# Redesigning a nanobody against a DUF4258 protein

The target is a DUF4258 domain-containing protein from Anaerobutyricum hallii, and the binder is a nanobody. Every structure and binding effect described here comes from computation, with nothing measured.

Target sequence: MVRVSKHASRRLKERCGLNKKSVQRMADIAFTNGMKQEDATGQLNRWMASLYCANMDANNIRIYGNYVYIFCGITLVTVLHVPHRLKNHVNEQKKRLVRNQEG

Starting nanobody: QVQLVESGGGLVQAGDSLRVSCAGSGFIFSIYNMGWFRQAPGKEREFVASISWDGRTNYADSVRGRFTISRDNAESMMYLQMNSLKPEDTAVYYCAALILPLGASGIDYETLYWGQGTQVTVSS

A model of the two together, with the target as the first chain:
Amino acid sequence: MVRVSKHASRRLKERCGLNKKSVQRMADIAFTNGMKQEDATGQLNRWMASLYCANMDANNIRIYGNYVYIFCGITLVTVLHVPHRLKNHVNEQKKRLVRNQEG
Amino acid sequence: QVQLVESGGGLVQAGDSLRVSCAGSGFIFSIYNMGWFRQAPGKEREFVASISWDGRTNYADSVRGRFTISRDNAESMMYLQMNSLKPEDTAVYYCAALILPLGASGIDYETLYWGQGTQVTVSS
């Protein structure tokens, strides 16, 4: 079970319209099931790589849905939008990862 | 133009140490965050270590305690000291610099510039 910082909770409420209980559940799901930087390819891999250089506290980054969850250990520090130009990359690469897990 | 040139790769034995270097030119080295990434055959590029312009560091869990990132802003150099090397560390190691386009702000506009890479091979 991850911890959710006050800043990250506010960001999720503002961007996703979530209440407190949903914020905690979404953060847990993202940590467990989200796409890792090394699982992504192409432009998405490179953009996620840039987040490690932009955020010195980040040591776990996950994409789940249309959002990027930035963790320091098990603490969710902040949440960012996936850039619009990369949304199709996220959808396509999510499908690929599901296929690989089933195969 | 922005240039990043890695050097210092080679073939070593498991347990050995190796230091790779990155020389930067064509930009103001001292004001940008930088990092090391690696790519093993058949895999995607993955984070190894990052260092901010003011010297704060971050590491992937797989290398924490074995690798040390550093920078020398006066010489426009970044380094990765790799100790206790394992065969799993075999990869092309890439230097990267996080450079924002002129006048840009926000994460959507951040762009990594990449070097050409240096091969590190760790035999058992």

Residues are numbered sequentially along each chain, without an antibody numbering scheme. The nanobody starts out lying against a target helix and the loop that follows it. Framework residues Phe37, Phe47 and Trp114, together with Leu98 and Leu112 of CDR3, cover the helix face formed by the target's Ala49, Ser50, Tyr52, Cys53 and Ala54. The nanobody's Asn33, in CDR1, hydrogen-bonds to the backbone of target Cys53 and joins CDR2 in surrounding target Met56.

Each step makes one or two replacements in the baseline, the best design up to that point.

Step 1. Is R56K a neutral change as far as binding goes? Result: Yes, it is predicted to be about neutral. Arg56 in CDR2 rests against the target's Met56, while lysine only grazes it. Both side chains are long, flexible and positive, and the lighter contact seems to cost little. The baseline keeps arginine.

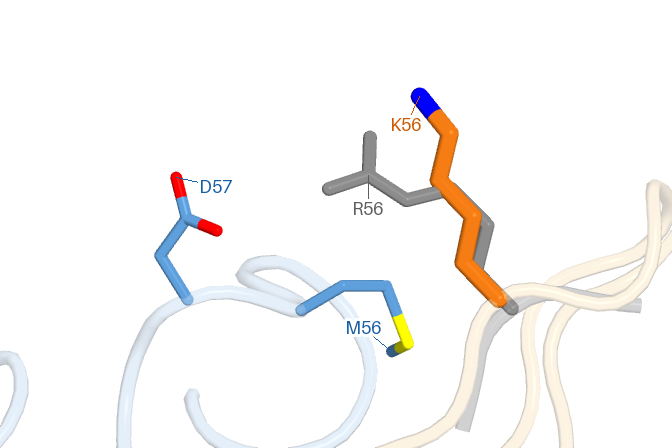
R56K beside target Met56 and Asp57, with the old side chain in gray, the new one in orange and target residues in blue. Here and below, any dashes link polar atoms that lie close in one sampled model; the text follows the consensus of the predictions, so the two can differ.

Step 2. How would M34Y/E110I change the interaction with the target? Result: It is predicted to weaken it greatly. In the baseline, Met34 of CDR1 just brushes target Cys53, and Glu110 of CDR3 just brushes target Ser50. The variant has no reliable docked position. The residue at 34 usually points into a nanobody's core, where tyrosine might not fit, but either replacement could be responsible.

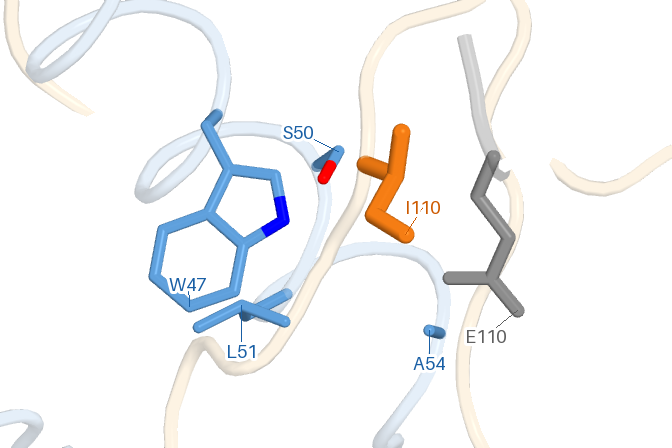
E110I, laid onto the baseline's pose, with target Trp47, Ser50, Leu51 and Ala54.

Step 3. Is binding better after S52Y, or not? Result: Not better; predicted binding is about unchanged. Ser52 in CDR2 touches target Met56. Tyrosine keeps that contact, reaches target Asn55 and hydrogen-bonds to the Met56 backbone. New contacts also form with target Asn59 and Trp47, but the nanobody's Ser50 loses Met56 and its Asn58 loses a backbone hydrogen bond to target Ala58. The gains and losses may cancel, and serine stays.

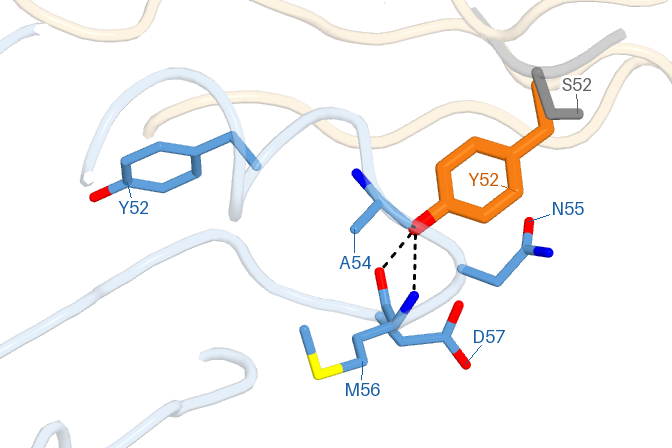
S52Y with target Tyr52, Ala54, Asn55, Met56 and Asp57.

Step 4. True or false: the I99P variant would outperform the baseline in binding the target. Result: True, it is predicted to outperform it. Neither isoleucine nor proline at this CDR3 position makes a lasting contact with the target. Elsewhere, the framework's Phe37, Glu44 and Phe47 gain contacts with target Gln37, Glu38 and Asn59, respectively, while the nanobody's Asn58 loses its bond to target Ala58. Proline restricts the backbone, so it may hold CDR3 in a shape that lets the framework settle closer. I99P joins the baseline.

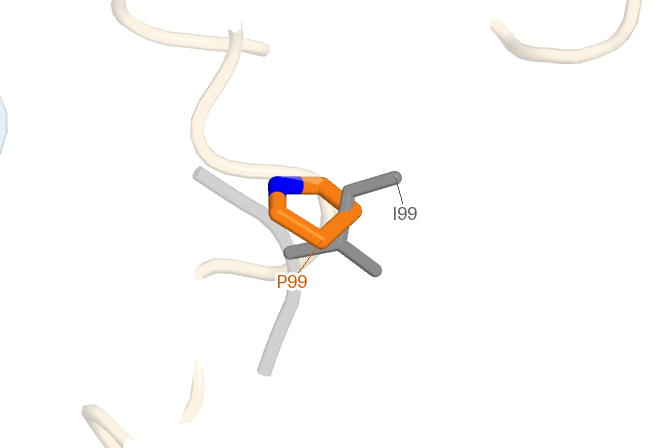
I99P, with no target residue near enough to be drawn.

Step 5. How does L98V affect this binder compared with the baseline? Result: It probably underperforms the baseline by a wide margin. Leu98 in CDR3 lies against both Cys53 and Ala54 of the target helix, whereas valine reaches only Cys53. Valine is still hydrophobic, but it is a carbon shorter and branches closer to the backbone. Covering these small target residues appears to take leucine's reach.

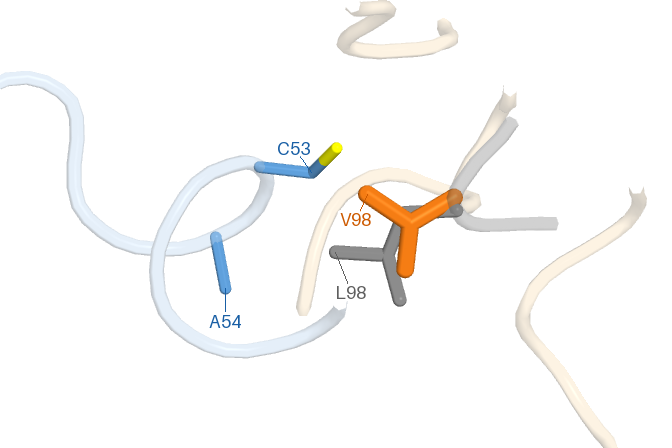
L98V with target Cys53 and Ala54.

Step 6. Is N58R neutral for binding? Result: No, it is predicted to be highly detrimental. In the current baseline, Asn58 of CDR2 hydrogen-bonds to the backbone of target Met56 and Asp57. With arginine, the complex cannot be modelled with confidence. A short amide suits close bonding to a loop's backbone, and a long, charged side chain probably cannot fit the same space.

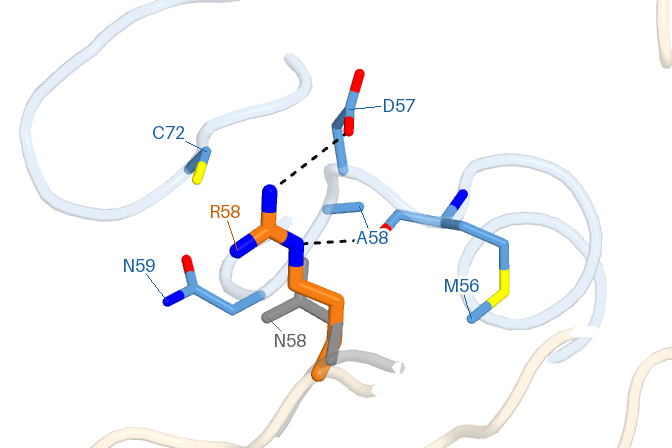
N58R with target Met56, Asp57, Ala58, Asn59 and Cys72.

Step 7. What would R56M/L112S do to the interaction? Result: It would weaken it severely, by prediction. Arg56 contacts target Met56, and Leu112 in CDR3 covers target Ala49, Ser50 and Cys53. No dependable binding arrangement emerges for the variant. Shrinking leucine to a small polar serine could leave the helix face uncovered, although the pair does not separate that from the effect of R56M.

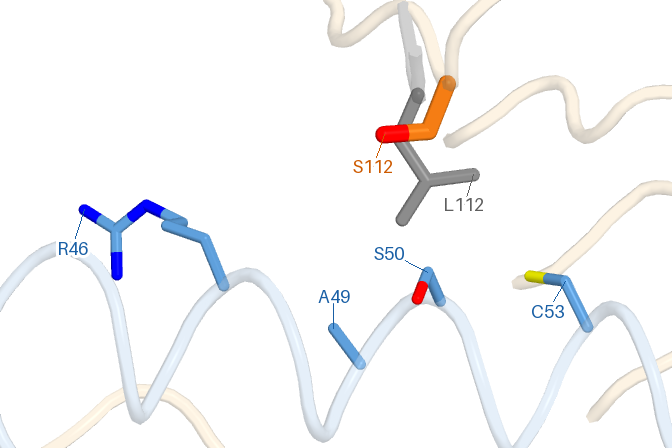
L112S, laid onto the baseline's pose, with target Arg46, Ala49, Ser50 and Cys53.

Step 8. Does I51F improve binding, or not? Result: It does not; predicted binding is worse. Both isoleucine and phenylalanine at this CDR2 position only skim target Met56, and the nanobody's Arg56 even gains a salt bridge to target Asp57. The contacts do not explain the decline. This position usually faces into the nanobody, so a bulky ring may disturb the support beneath CDR2.

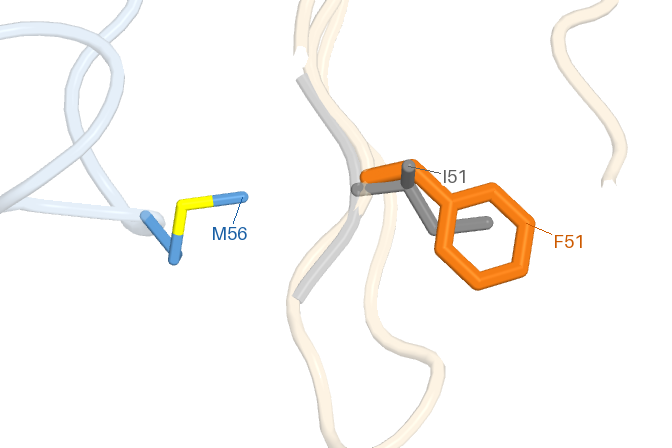
I51F with target Met56.

Step 9. True or false: R56K/D108N would bind the target better than the baseline does. Result: False, it is expected to underperform. Lys56 touches target Met56, as arginine does. In CDR3, Asp108 forms a salt bridge with target Arg85, which the uncharged asparagine only brushes. The nanobody's Asn58 gains contacts with target Met56 and Ala58, and its Ile107 backbone bonds to target Trp47. The missing salt bridge is the most visible loss, but a paired change cannot establish it as the cause.

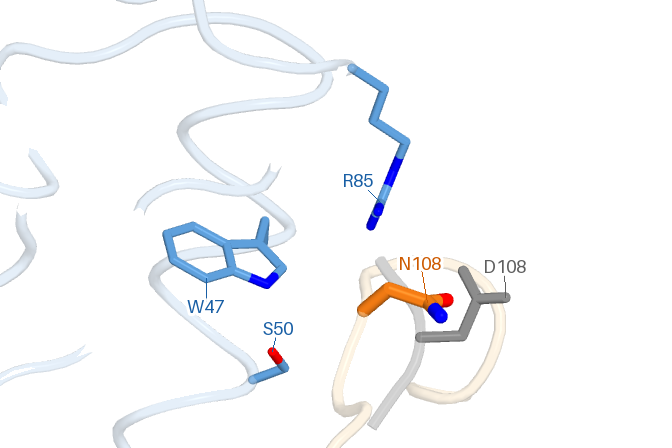
D108N with target Trp47, Ser50 and Arg85.

Step 10. How does N33K measure up against the baseline? Result: It probably binds far less well. Asn33 hydrogen-bonds to the backbone of target Cys53 and touches Met56. Lysine still touches Cys53 but gives up both the bond and the Met56 contact. Despite gains elsewhere in CDR2 and CDR3, framework contacts with target Gln37, Glu38 and Asn59 also disappear. This spot seems to need a compact polar group that can meet the backbone at the end of the helix.

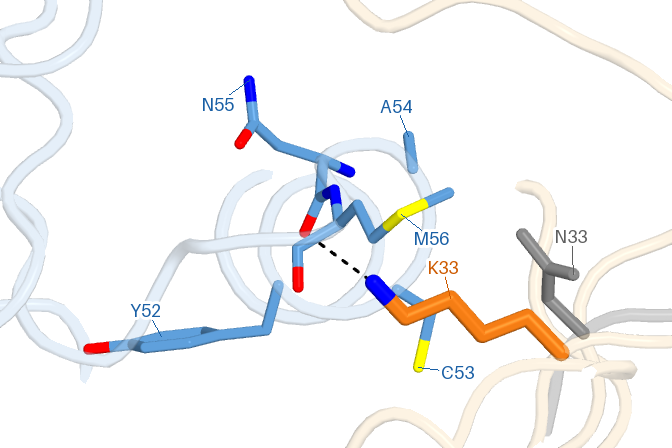
N33K with target Tyr52, Cys53, Ala54, Asn55 and Met56.

Step 11. Is L112W a neutral change for binding? Result: No, the prediction is that it is very detrimental. Leucine fits against target Ala49, Ser50 and Cys53, while the tryptophan variant cannot be placed reliably on the target. The large, rigid ring system probably crowds a spot where the two proteins already sit close. Together with step 7, this suggests that the position wants a medium-sized hydrophobic residue.

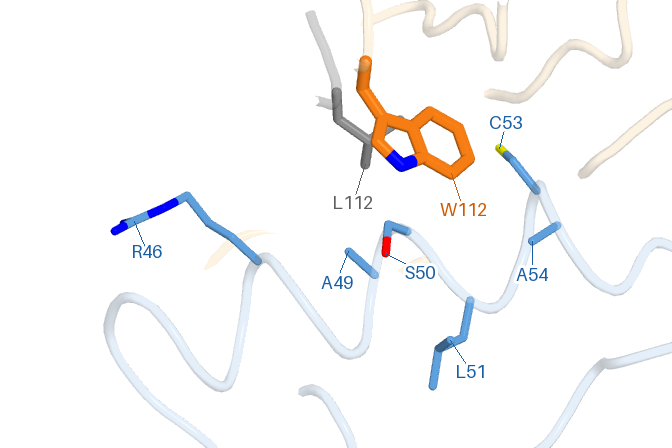
L112W with target Arg46, Ala49, Ser50, Leu51, Cys53 and Ala54.

Step 12. How would Y59N/D108S alter the interaction? Result: It likely wouldn't change predicted binding much. The nanobody's residue 59, in CDR2, hydrogen-bonds to target Asn59 through its backbone, so the bond survives the change of side chain. Ser108 loses the salt bridge to target Arg85 and has no stable contact in its place. Unless Y59N compensates, that bridge is dispensable, which makes it a doubtful explanation for step 9. The baseline is unchanged.

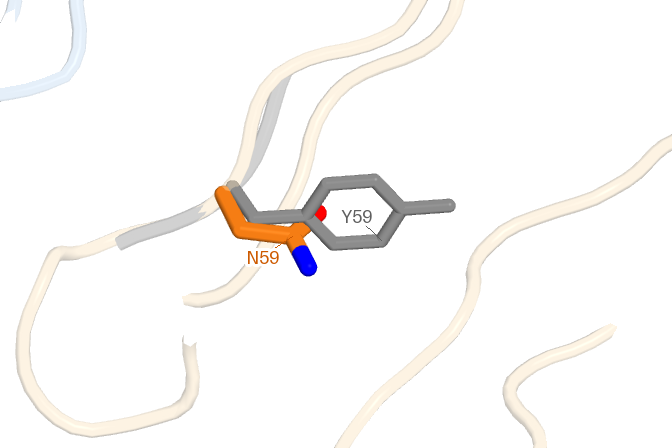
Y59N, with no target residue within drawing range.

Step 13. Is binding any better after N33L/Y109T? Result: No, it is predicted to be much worse. Leucine cannot make the side-chain hydrogen bond that Asn33 offers the backbone of target Cys53. Threonine lacks the aromatic ring that Tyr109, in CDR3, sets against target Trp47. The variant finds no convincing pose. The result agrees with step 10 on the value of Asn33, though either loss could matter here.

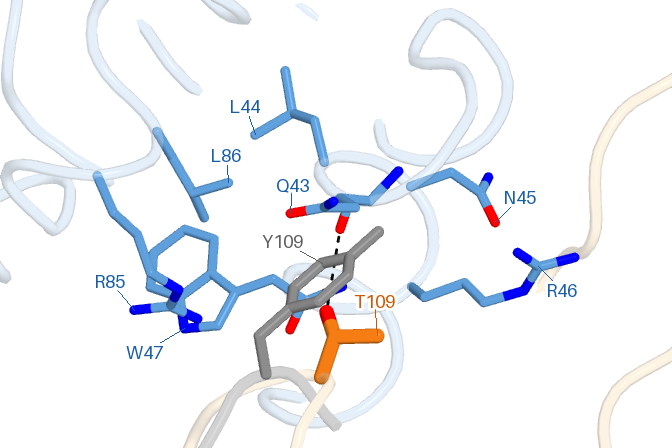
Y109T with target Gln43, Leu44, Asn45, Arg46, Trp47, Arg85 and Leu86.

Step 14. True or false: the R56L/I107L variant would outperform the baseline. Result: False, its predicted binding is weaker. Leu56 only grazes target Met56, against which arginine rests. In CDR3, Ile107 has a faint contact with target Ala54, and leucine has no consistent contact at all. Both contacts thin out, but a similar thinning at position 56 is harmless in step 1, so the cause remains unclear.

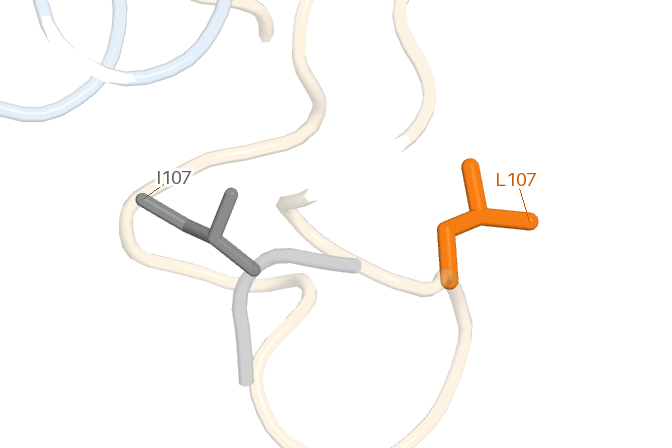
I107L, with the baseline laid onto the variant's pose and no target residue close enough to show.

Step 15. How does I107D/D108P fare compared with the baseline? Result: It probably outperforms the baseline. Where Ile107 only brushes target Ala54, Asp107 hydrogen-bonds to target Trp47 and forms a salt bridge with Arg85. Pro108 gives up the old bridge to Arg85 and instead lies against target Ser50 and Ala54. The nanobody's Asn58 also gains contact with target Asn59. In effect, the negative charge moves one position along CDR3, freeing its old place for a small, rigid ring against the helix. That arrangement plausibly explains the gain, with the credit belonging to the pair. Both replacements enter the baseline.

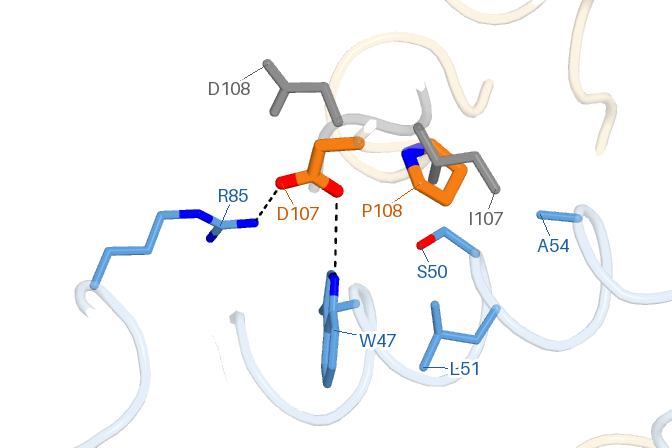
I107D and D108P, with the baseline laid onto the variant's pose, beside target Trp47, Ser50, Leu51, Ala54 and Arg85.

Step 16. Is I31L/G106P neutral as far as binding goes? Result: No, it is predicted to be detrimental. Neither position 31 in CDR1 nor position 106 in CDR3 holds a contact with the target, before or after. The nanobody's Arg56 and Asn58 gain contacts with the target loop, but Pro108 loses target Ala54, and two framework residues draw away from like-charged target neighbours. Glycine allows backbone angles that proline forbids, so G106P may distort CDR3, although I31L could also contribute.

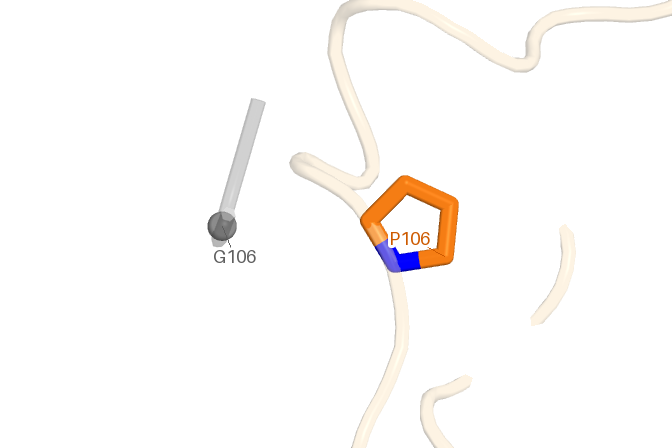
G106P, with the baseline laid onto the variant's pose and no target residue near enough to appear.

Step 17. How would D107E/Y109P change the interaction with the target? Result: It is expected to weaken it sharply. Glu107 keeps the negative charge but loses aspartate's bonds to target Trp47 and Arg85. In this baseline, Tyr109 lies against target Gln43, Arg46 and Trp47, and its backbone hydrogen-bonds to target Ser50. Proline, with no aromatic ring or backbone NH, only skims Trp47 and Ser50. CDR2 gains some contacts, while the framework loses contacts with target Gln37, Glu38 and Asn59. Either replacement could loosen the hold of CDR3.

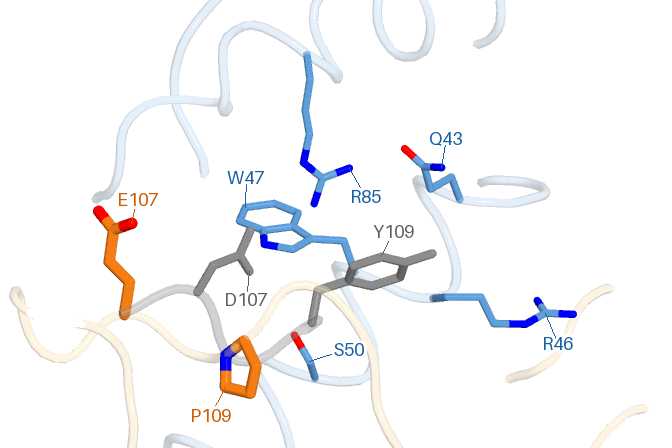
D107E and Y109P with target Gln43, Arg46, Trp47, Ser50 and Arg85.

The best design overall is the one from step 15, carrying I99P/I107D/D108P. It is predicted to bind far better than the starting nanobody, and its interface is modelled with confidence.

Final nanobody: QVQLVESGGGLVQAGDSLRVSCAGSGFIFSIYNMGWFRQAPGKEREFVASISWDGRTNYADSVRGRFTISRDNAESMMYLQMNSLKPEDTAVYYCAALPLPLGASGDPYETLYWGQGTQVTVSS

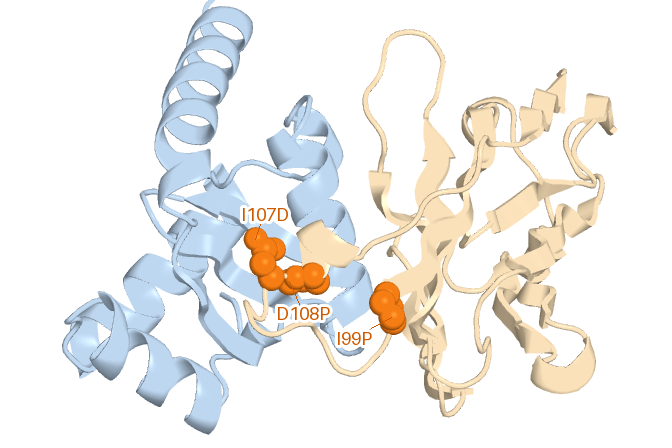
The final complex, with the target in pale blue, the nanobody in pale orange and the side chains that differ from the start as orange spheres.

For this target, the predictions favor a closely fitted hydrophobic surface over the helix face from Ala49 to Ala54. The nanobody supplies it with leucines at 98 and 112, supported by the framework's Phe37, Phe47 and Trp114. Around the target's Cys53 to Asp57 stretch, they favor short amides at nanobody positions 33 and 58 that can hydrogen-bond to the backbone.

In CDR3, they favor proline at 99, probably for loop shape, and the pairing of Asp107, which meets target Trp47 and Arg85, with Pro108 against the helix. Tyr109 appears worth keeping beside target Trp47, though it is only ever replaced as part of a pair. CDR2 offers some freedom, tolerating tyrosine at 52 or lysine at 56 in the starting design without a clear gain.

The changes to avoid, according to these predictions, are long positive side chains at 33 or 58, a shorter one at 98, and bulky rings at 51 or 112. Proline is no general remedy, since the variants carrying it at 106 or 109 both lose ground.